# Mutating a minibinder against a Deinococcus ester cyclase

The starting design is a 64-residue minibinder that lays its β-strands across the strands of the target, an ester cyclase from Deinococcus. All structures and changes in binding here come from computation, not measurement.

Target: MSEANRSIFQHFLDEVVERGNLSVIEDVISPQFLNHDPRLPHLPPDLEGEKRFFAELHASFESLEVQVQEFRAFQELVVCRSTWSGMHVGTFAGLPCTRRRVSLEVVDILKFRDGFLMERWGLLDHWHLLNQLKGDPT

Starting binder: MERKPIIRVVSDDYIAELFQYVDEDGDYVKELTIRDADDDEVVYLSRQRTDEDGESTSEFREYR

Binder Ile7 and Val9 rest on target Ile109 and Trp121, while binder Tyr14, Ile34 and Tyr44 gather around target Phe74. Polar contacts reach the target's Gln75–Glu76 loop and its charged Glu70, Arg72, Arg81 and Asp125. Each round mutates the parent, the best binder so far.

## Round 1

Aspartate goes in place of Ser11, which touches target Glu76 and Leu77, and glutamate in place of Tyr44, which hydrogen-bonds to target Glu70 and packs against Arg72 and Phe74. The variant is predicted to be a much weaker binder. Its pose changes: Glu44 pairs with target Arg72 but sits near Glu70, where repulsion is plausible.

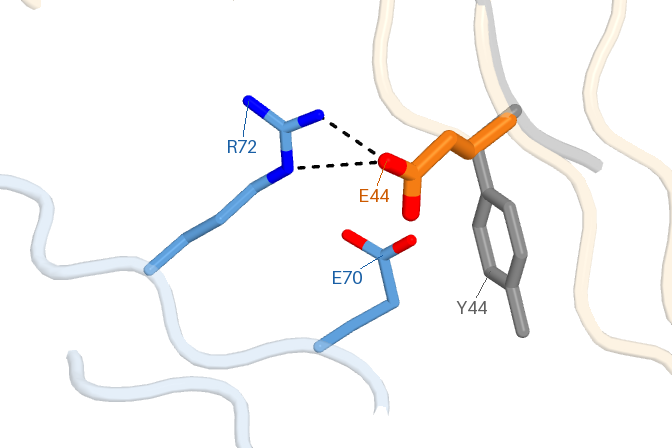
Glutamate in place of Tyr44 near target Glu70 and Arg72, with the parent overlaid on the variant's pose (old side chain gray, new orange, target residues blue). In every panel, a dashed line is a polar contact in that particular model; only those that persist from model to model count as bonds in the text.

## Round 2

Asparagine comes in place of Ile7, which lies on target Ile109, Trp121 and Gly122, and phenylalanine in place of Tyr28, which touches target Trp127. According to the model, binding decreases. Asn7 holds no lasting contact and Phe28 only grazes target Asp125, suggesting a loss of nonpolar packing.

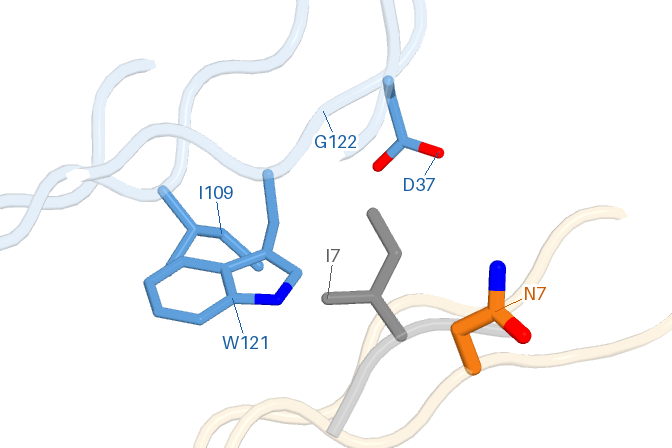
Asparagine in place of Ile7, with target Ile109, Trp121 and Gly122.

## Round 3

This round puts glutamate in place of Ser11, beside target Glu76 and Leu77, and leucine in place of Ile34, on target Phe74. With both included, the binder is expected to underperform the parent. Leu34 keeps Phe74 and adds Val79. Glu11 forms a salt bridge with target Lys111, but nearness to Glu76 and the loss of binder Val10's backbone bond to Lys111 may outweigh it.

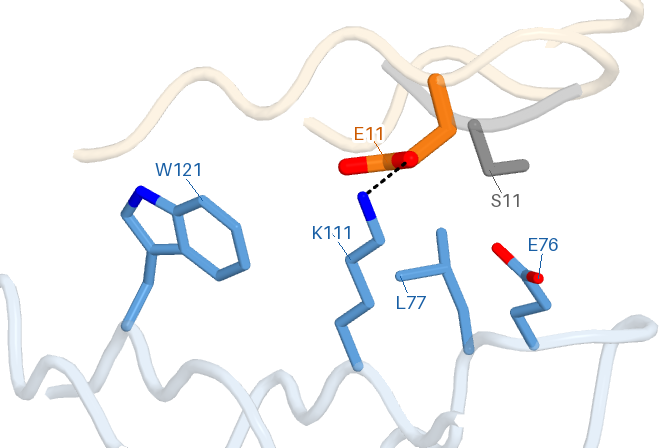
Glutamate in place of Ser11, with target Glu76, Leu77 and Lys111.

## Round 4

Tryptophan goes in place of Arg8, which grazes target Trp121. Arginine goes in place of both Lys30, paired with target Asp125, and Tyr44, over target Glu70, Arg72 and Phe74. The variant shows reduced predicted binding. Trp8 adds little and Arg30 keeps the salt bridge. Arg44 pairs with Glu70 but approaches Arg72, mirroring the conflict in round 1.

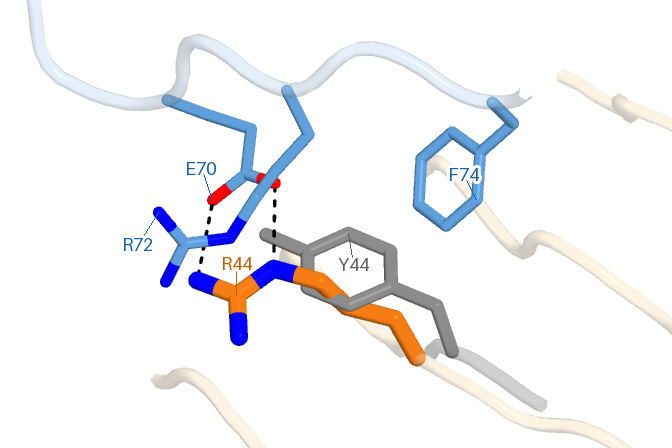
Arginine in place of Tyr44, with target Glu70, Arg72 and Phe74.

## Round 5

Phenylalanine comes in place of both Asp12, backbone-bonded to target Glu76, and Tyr14, against target Phe74 and Gln75. Aspartate comes in place of Tyr28, on target Trp127. This binder underperforms the parent in the model. Both phenylalanines preserve those contacts, so suspicion falls on Asp28, which leaves Trp127 and lies near the like-charged target Asp125.

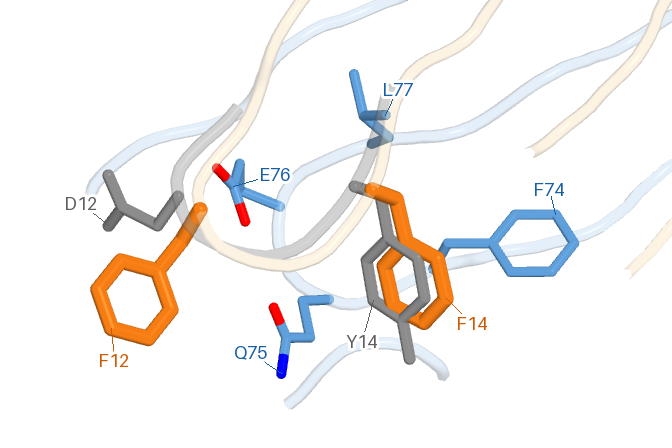
Phenylalanine in place of Asp12 and Tyr14, with target Phe74, Gln75 and Glu76.

## Round 6

The mutations are lysine in place of Tyr44, over target Glu70, Arg72 and Phe74, and glutamine in place of Phe60, which skims target Gln69 and Glu70. The result is a weaker predicted binder. Gln60 bonds to the Gln69 backbone. Lys44 pairs with Glu70 but loses Phe74 and is probably repelled by Arg72.

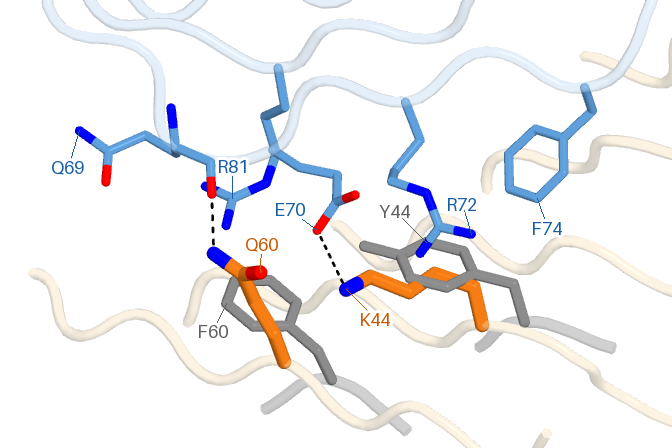
Lysine in place of Tyr44 and glutamine in place of Phe60, with target Gln69, Glu70 and Arg72.

## Round 7

Serine goes in place of both Ile6, which brushes target Leu123, and Asp13, which hydrogen-bonds to target Gln75. According to the model, binding is essentially unaffected, and the parent stays. Ser6 gives up only a marginal contact, and Ser13 keeps the bond, so a small polar group seems sufficient there.

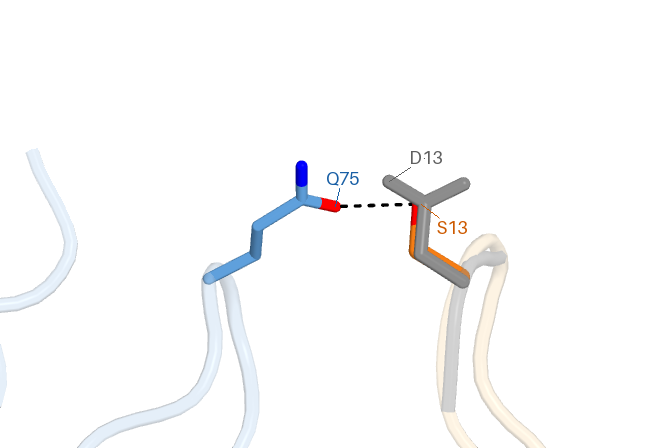
Serine in place of Asp13, with target Gln75.

## Round 8

Methionine comes in place of Ile7, on target Ile109 and Trp121. Lysine comes in place of both Leu18, on target Leu123, and Gln48, against target Arg81. With these included, the binder should fall far short of the parent. No reliable pose emerges to explain why, though burying Lys18's charge against nonpolar surface could be costly.

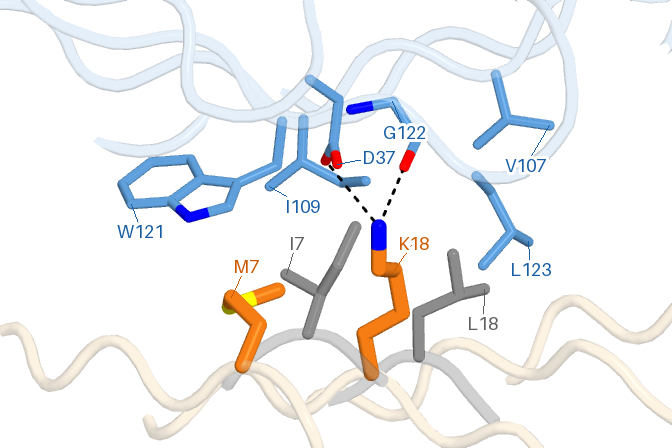
Lysine in place of Leu18 and methionine in place of Ile7, with target Ile109, Trp121 and Leu123.

## Round 9

This round puts aspartate in place of Ser11, beside target Glu76 and Leu77, and valine in place of Ala16, just reaching target Leu77 and Ile109. The variant shows reduced computed binding. Val16 packs against Ile109, but Asp11 sits near Glu76 and binder Val10 again loses its bond to target Lys111. An acid at 11 seems to unsettle this strand.

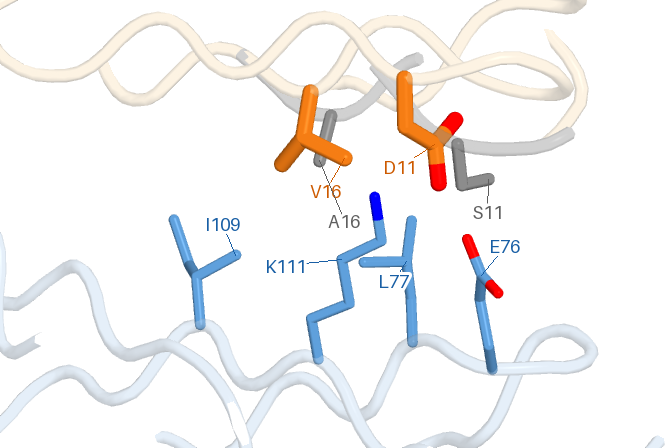
Aspartate in place of Ser11 and valine in place of Ala16, with target Glu76 and Ile109.

## Round 10

Glutamate goes in place of Asp12, backbone-bonded to target Glu76, and alanine in place of Leu18, on target Leu123. This binder is predicted to underperform the parent. Both contacts survive and offer no clear explanation, though alanine presumably buries less surface.

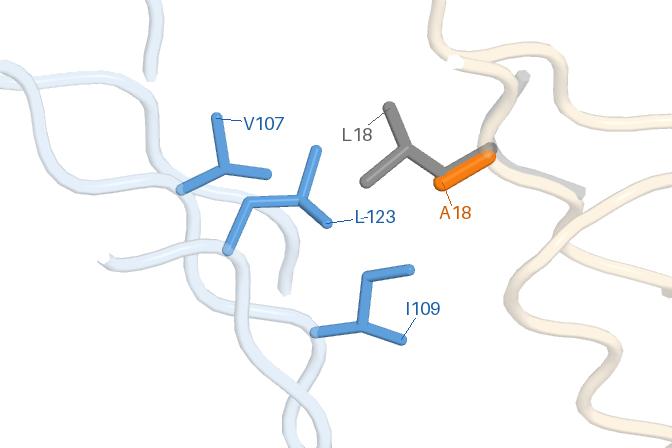
Alanine in place of Leu18, with target Val107, Ile109 and Leu123.

## Round 11

Aspartate comes in place of Tyr44 and asparagine in place of Ser46, both hydrogen-bonded to target Glu70. The variant is a weaker binder in the model. Asn46 bonds to target Glu70 and Arg81, while Asp44 pairs with target Arg72 but lies near Glu70. A charge of either sign at 44 apparently meets an unfavorable neighbor.

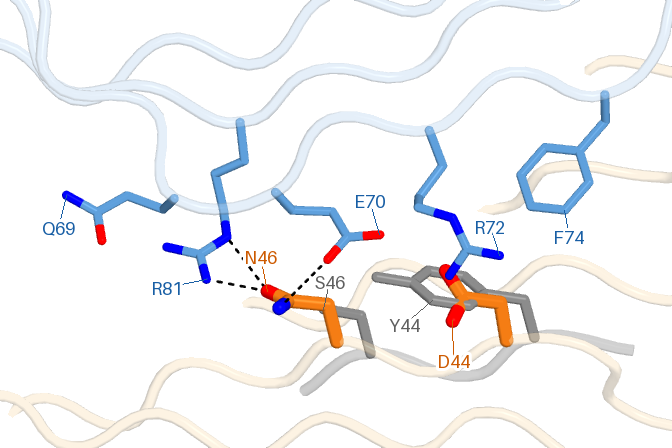
Aspartate in place of Tyr44 and asparagine in place of Ser46, with target Glu70, Arg72 and Arg81.

## Round 12

Lysine goes in place of both Ser11, beside target Glu76 and Leu77, and Ser46, bonded to target Glu70. Tryptophan goes in place of Asp13, bonded to target Gln75. According to the model, binding decreases sharply. The pose is too uncertain to assign blame, but all three mutations add bulk and may cause crowding.

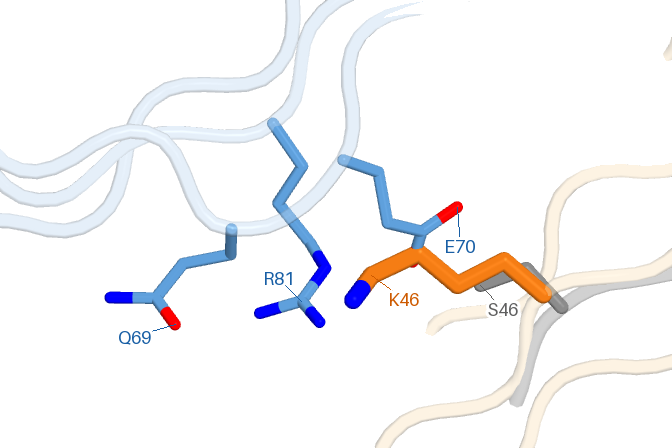
Lysine in place of Ser46, overlaid on the parent's pose, with target Glu70 and Arg81.

## Round 13

Tryptophan comes in place of both Ile34, which rests on target Phe74, and Val43, which grazes it. With both included, the binder is expected to trail the parent badly. Trp43 takes over Phe74, Trp34 meets target Arg72 and Val79, and binder Val10 loses its bond to target Lys111. The large rings may displace the sheet.

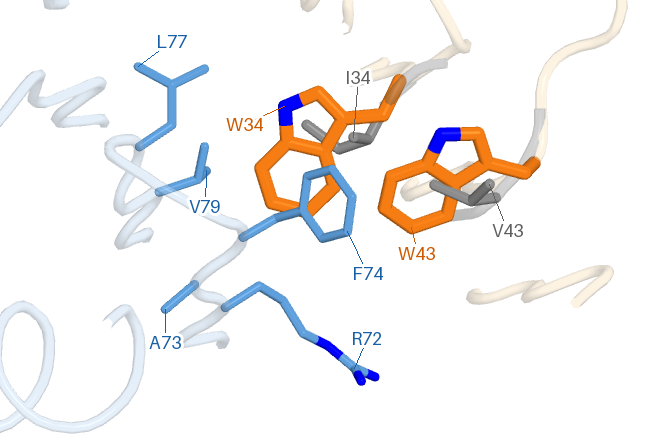
Tryptophan in place of Ile34 and Val43, with target Arg72, Phe74 and Val79.

## Round 14

This round puts threonine in place of Asp12, backbone-bonded to the like-charged target Glu76, and glycine in place of Ser46, bonded to target Glu70. The variant shows improved predicted binding and becomes the parent. Gly46 all but leaves Glu70, while Thr12 keeps the backbone bond and adds a side-chain bond to Glu76. Neither phenylalanine nor glutamate made that extra bond, so the hydroxyl may matter, though neither mutation is tested alone.

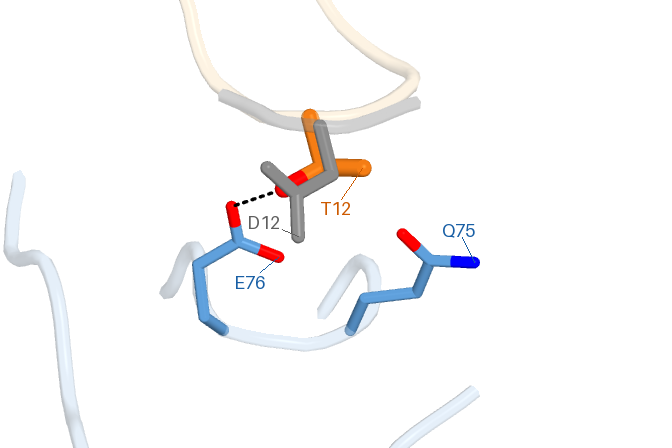
Threonine in place of Asp12, with target Gln75 and Glu76.

## Round 15

Valine goes in place of Ile34, on target Phe74, and threonine in place of Val43, at that ring's edge. This binder greatly underperforms the parent in the model and finds no dependable pose. Thinning the nonpolar cover over Phe74 is a possible cause.

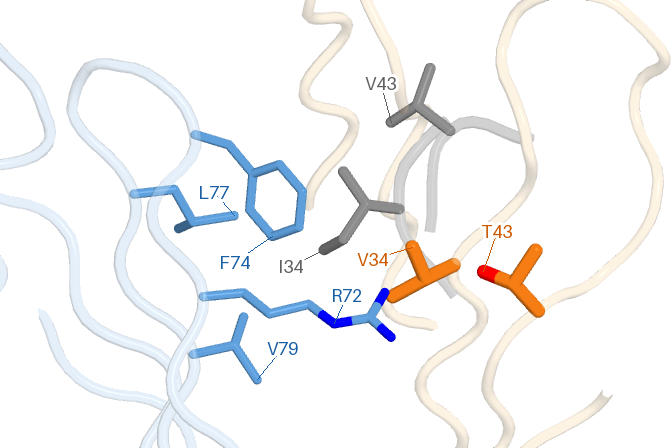
Valine in place of Ile34 and threonine in place of Val43, with target Phe74 and Val79.

## Round 16

The mutations are methionine in place of Lys30, paired with target Asp125; valine in place of Leu45, which has no lasting contact; and lysine in place of Gln48, against target Arg81. The variant is a stronger predicted binder, and all three carry forward. Met30 packs against target Val107 and Asp125, while Val45 stays clear. Lys48 forms salt bridges with target Glu105 and Asp125, which may offset nearby Arg81. Its presence here suggests that round 8 suffered from the other mutations.

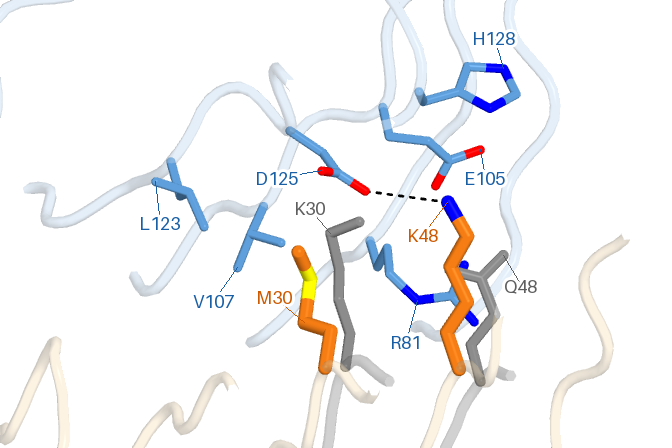
Lysine in place of Gln48 and methionine in place of Lys30, with target Arg81, Glu105, Val107 and Asp125.

## Round 17

Glycine comes in place of Ser11, beside target Glu76 and Leu77, and serine in place of Tyr44, over target Glu70, Arg72 and Phe74. According to the model, binding increases, and both join the parent. Gly11 makes only light contact, Ser44 hydrogen-bonds to Arg72, and binder Leu32 gains a backbone bond to Arg72. Small, neutral residues may let the sheets settle together without the earlier charge conflicts.

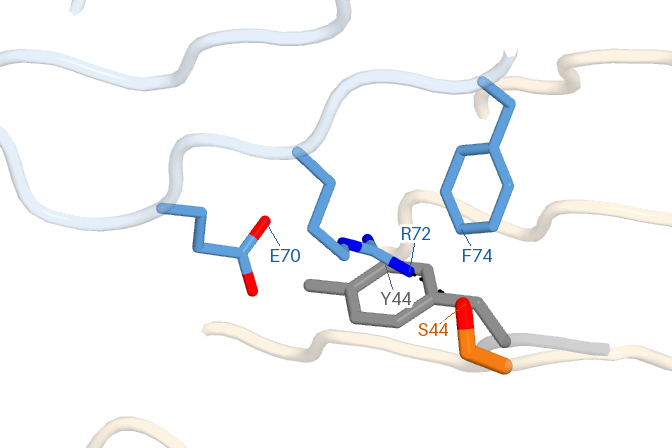
Serine in place of Tyr44, with target Glu70, Arg72 and Phe74.

## Round 18

Glutamate goes in place of Gln20, now on target Leu123, and serine in place of Gly46, which skims target Glu70 and Arg72. With both included, the binder is expected to underperform the parent. Glu20 withdraws from Leu123, Ser46 presses against Glu70, and binder Leu32 loses its bond to Arg72. Even a small side chain at 46 may obstruct the closer fit.

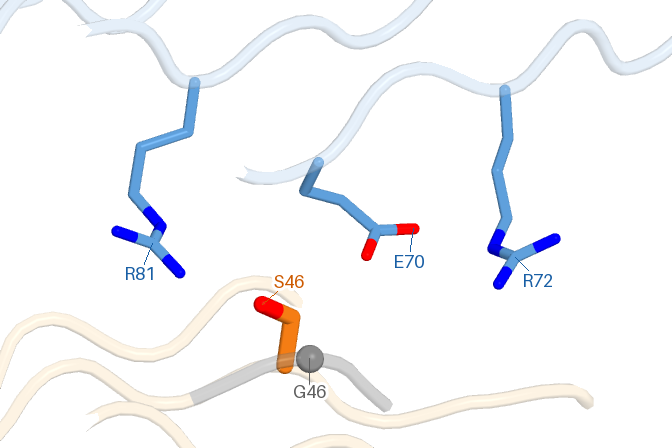
Serine in place of Gly46, with target Glu70, Arg72 and Arg81.

## What the target wants

The best design comes from round 17 and combines Gly11, Thr12, Met30, Ser44, Val45, Gly46 and Lys48. It has a confidently modelled interface and is predicted to bind far better than the start.

Final binder: MERKPIIRVVGTDYIAELFQYVDEDGDYVMELTIRDADDDEVVSVGRKRTDEDGESTSEFREYR

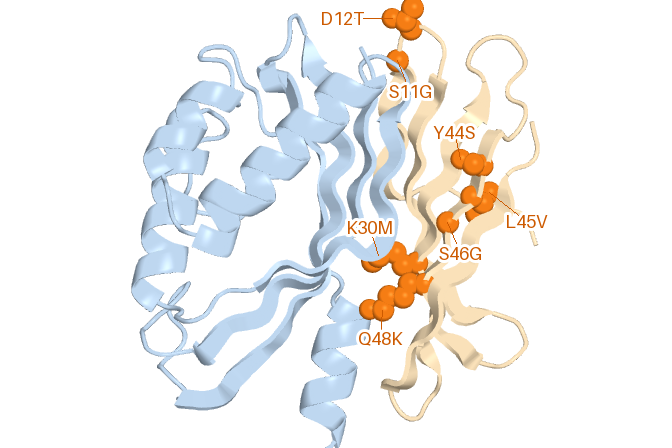
The final complex, with the target pale blue, the binder pale orange and side chains that differ from the start as orange spheres.

Mutations always come in groups, so these preferences are inferences. The predictions favor a nonpolar core: binder Ile7 and Val9 on target Ile109 and Trp121, binder Leu18 and Leu32 around target Val107, and binder Tyr14, Ile34 and Val43 on target Phe74. Isoleucine looks best at 34, where leucine, valine and tryptophan all accompany predicted losses.

Around that core, they favor backbone bonds from binder Val10, Leu32 and Arg47 to target Lys111, Arg72 and Glu70, respectively. They also favor threonine at 12 for target Glu76, a small polar residue at 13 for target Gln75, and lysine at 48 for target Glu105, alongside methionine at 30.

Binder positions 11, 44 and 46 fare best in the model when small and neutral. The predictions argue against charge at 11 or 44, where a salt bridge comes with a like-charged neighbor, and against polar or oversized residues in the core.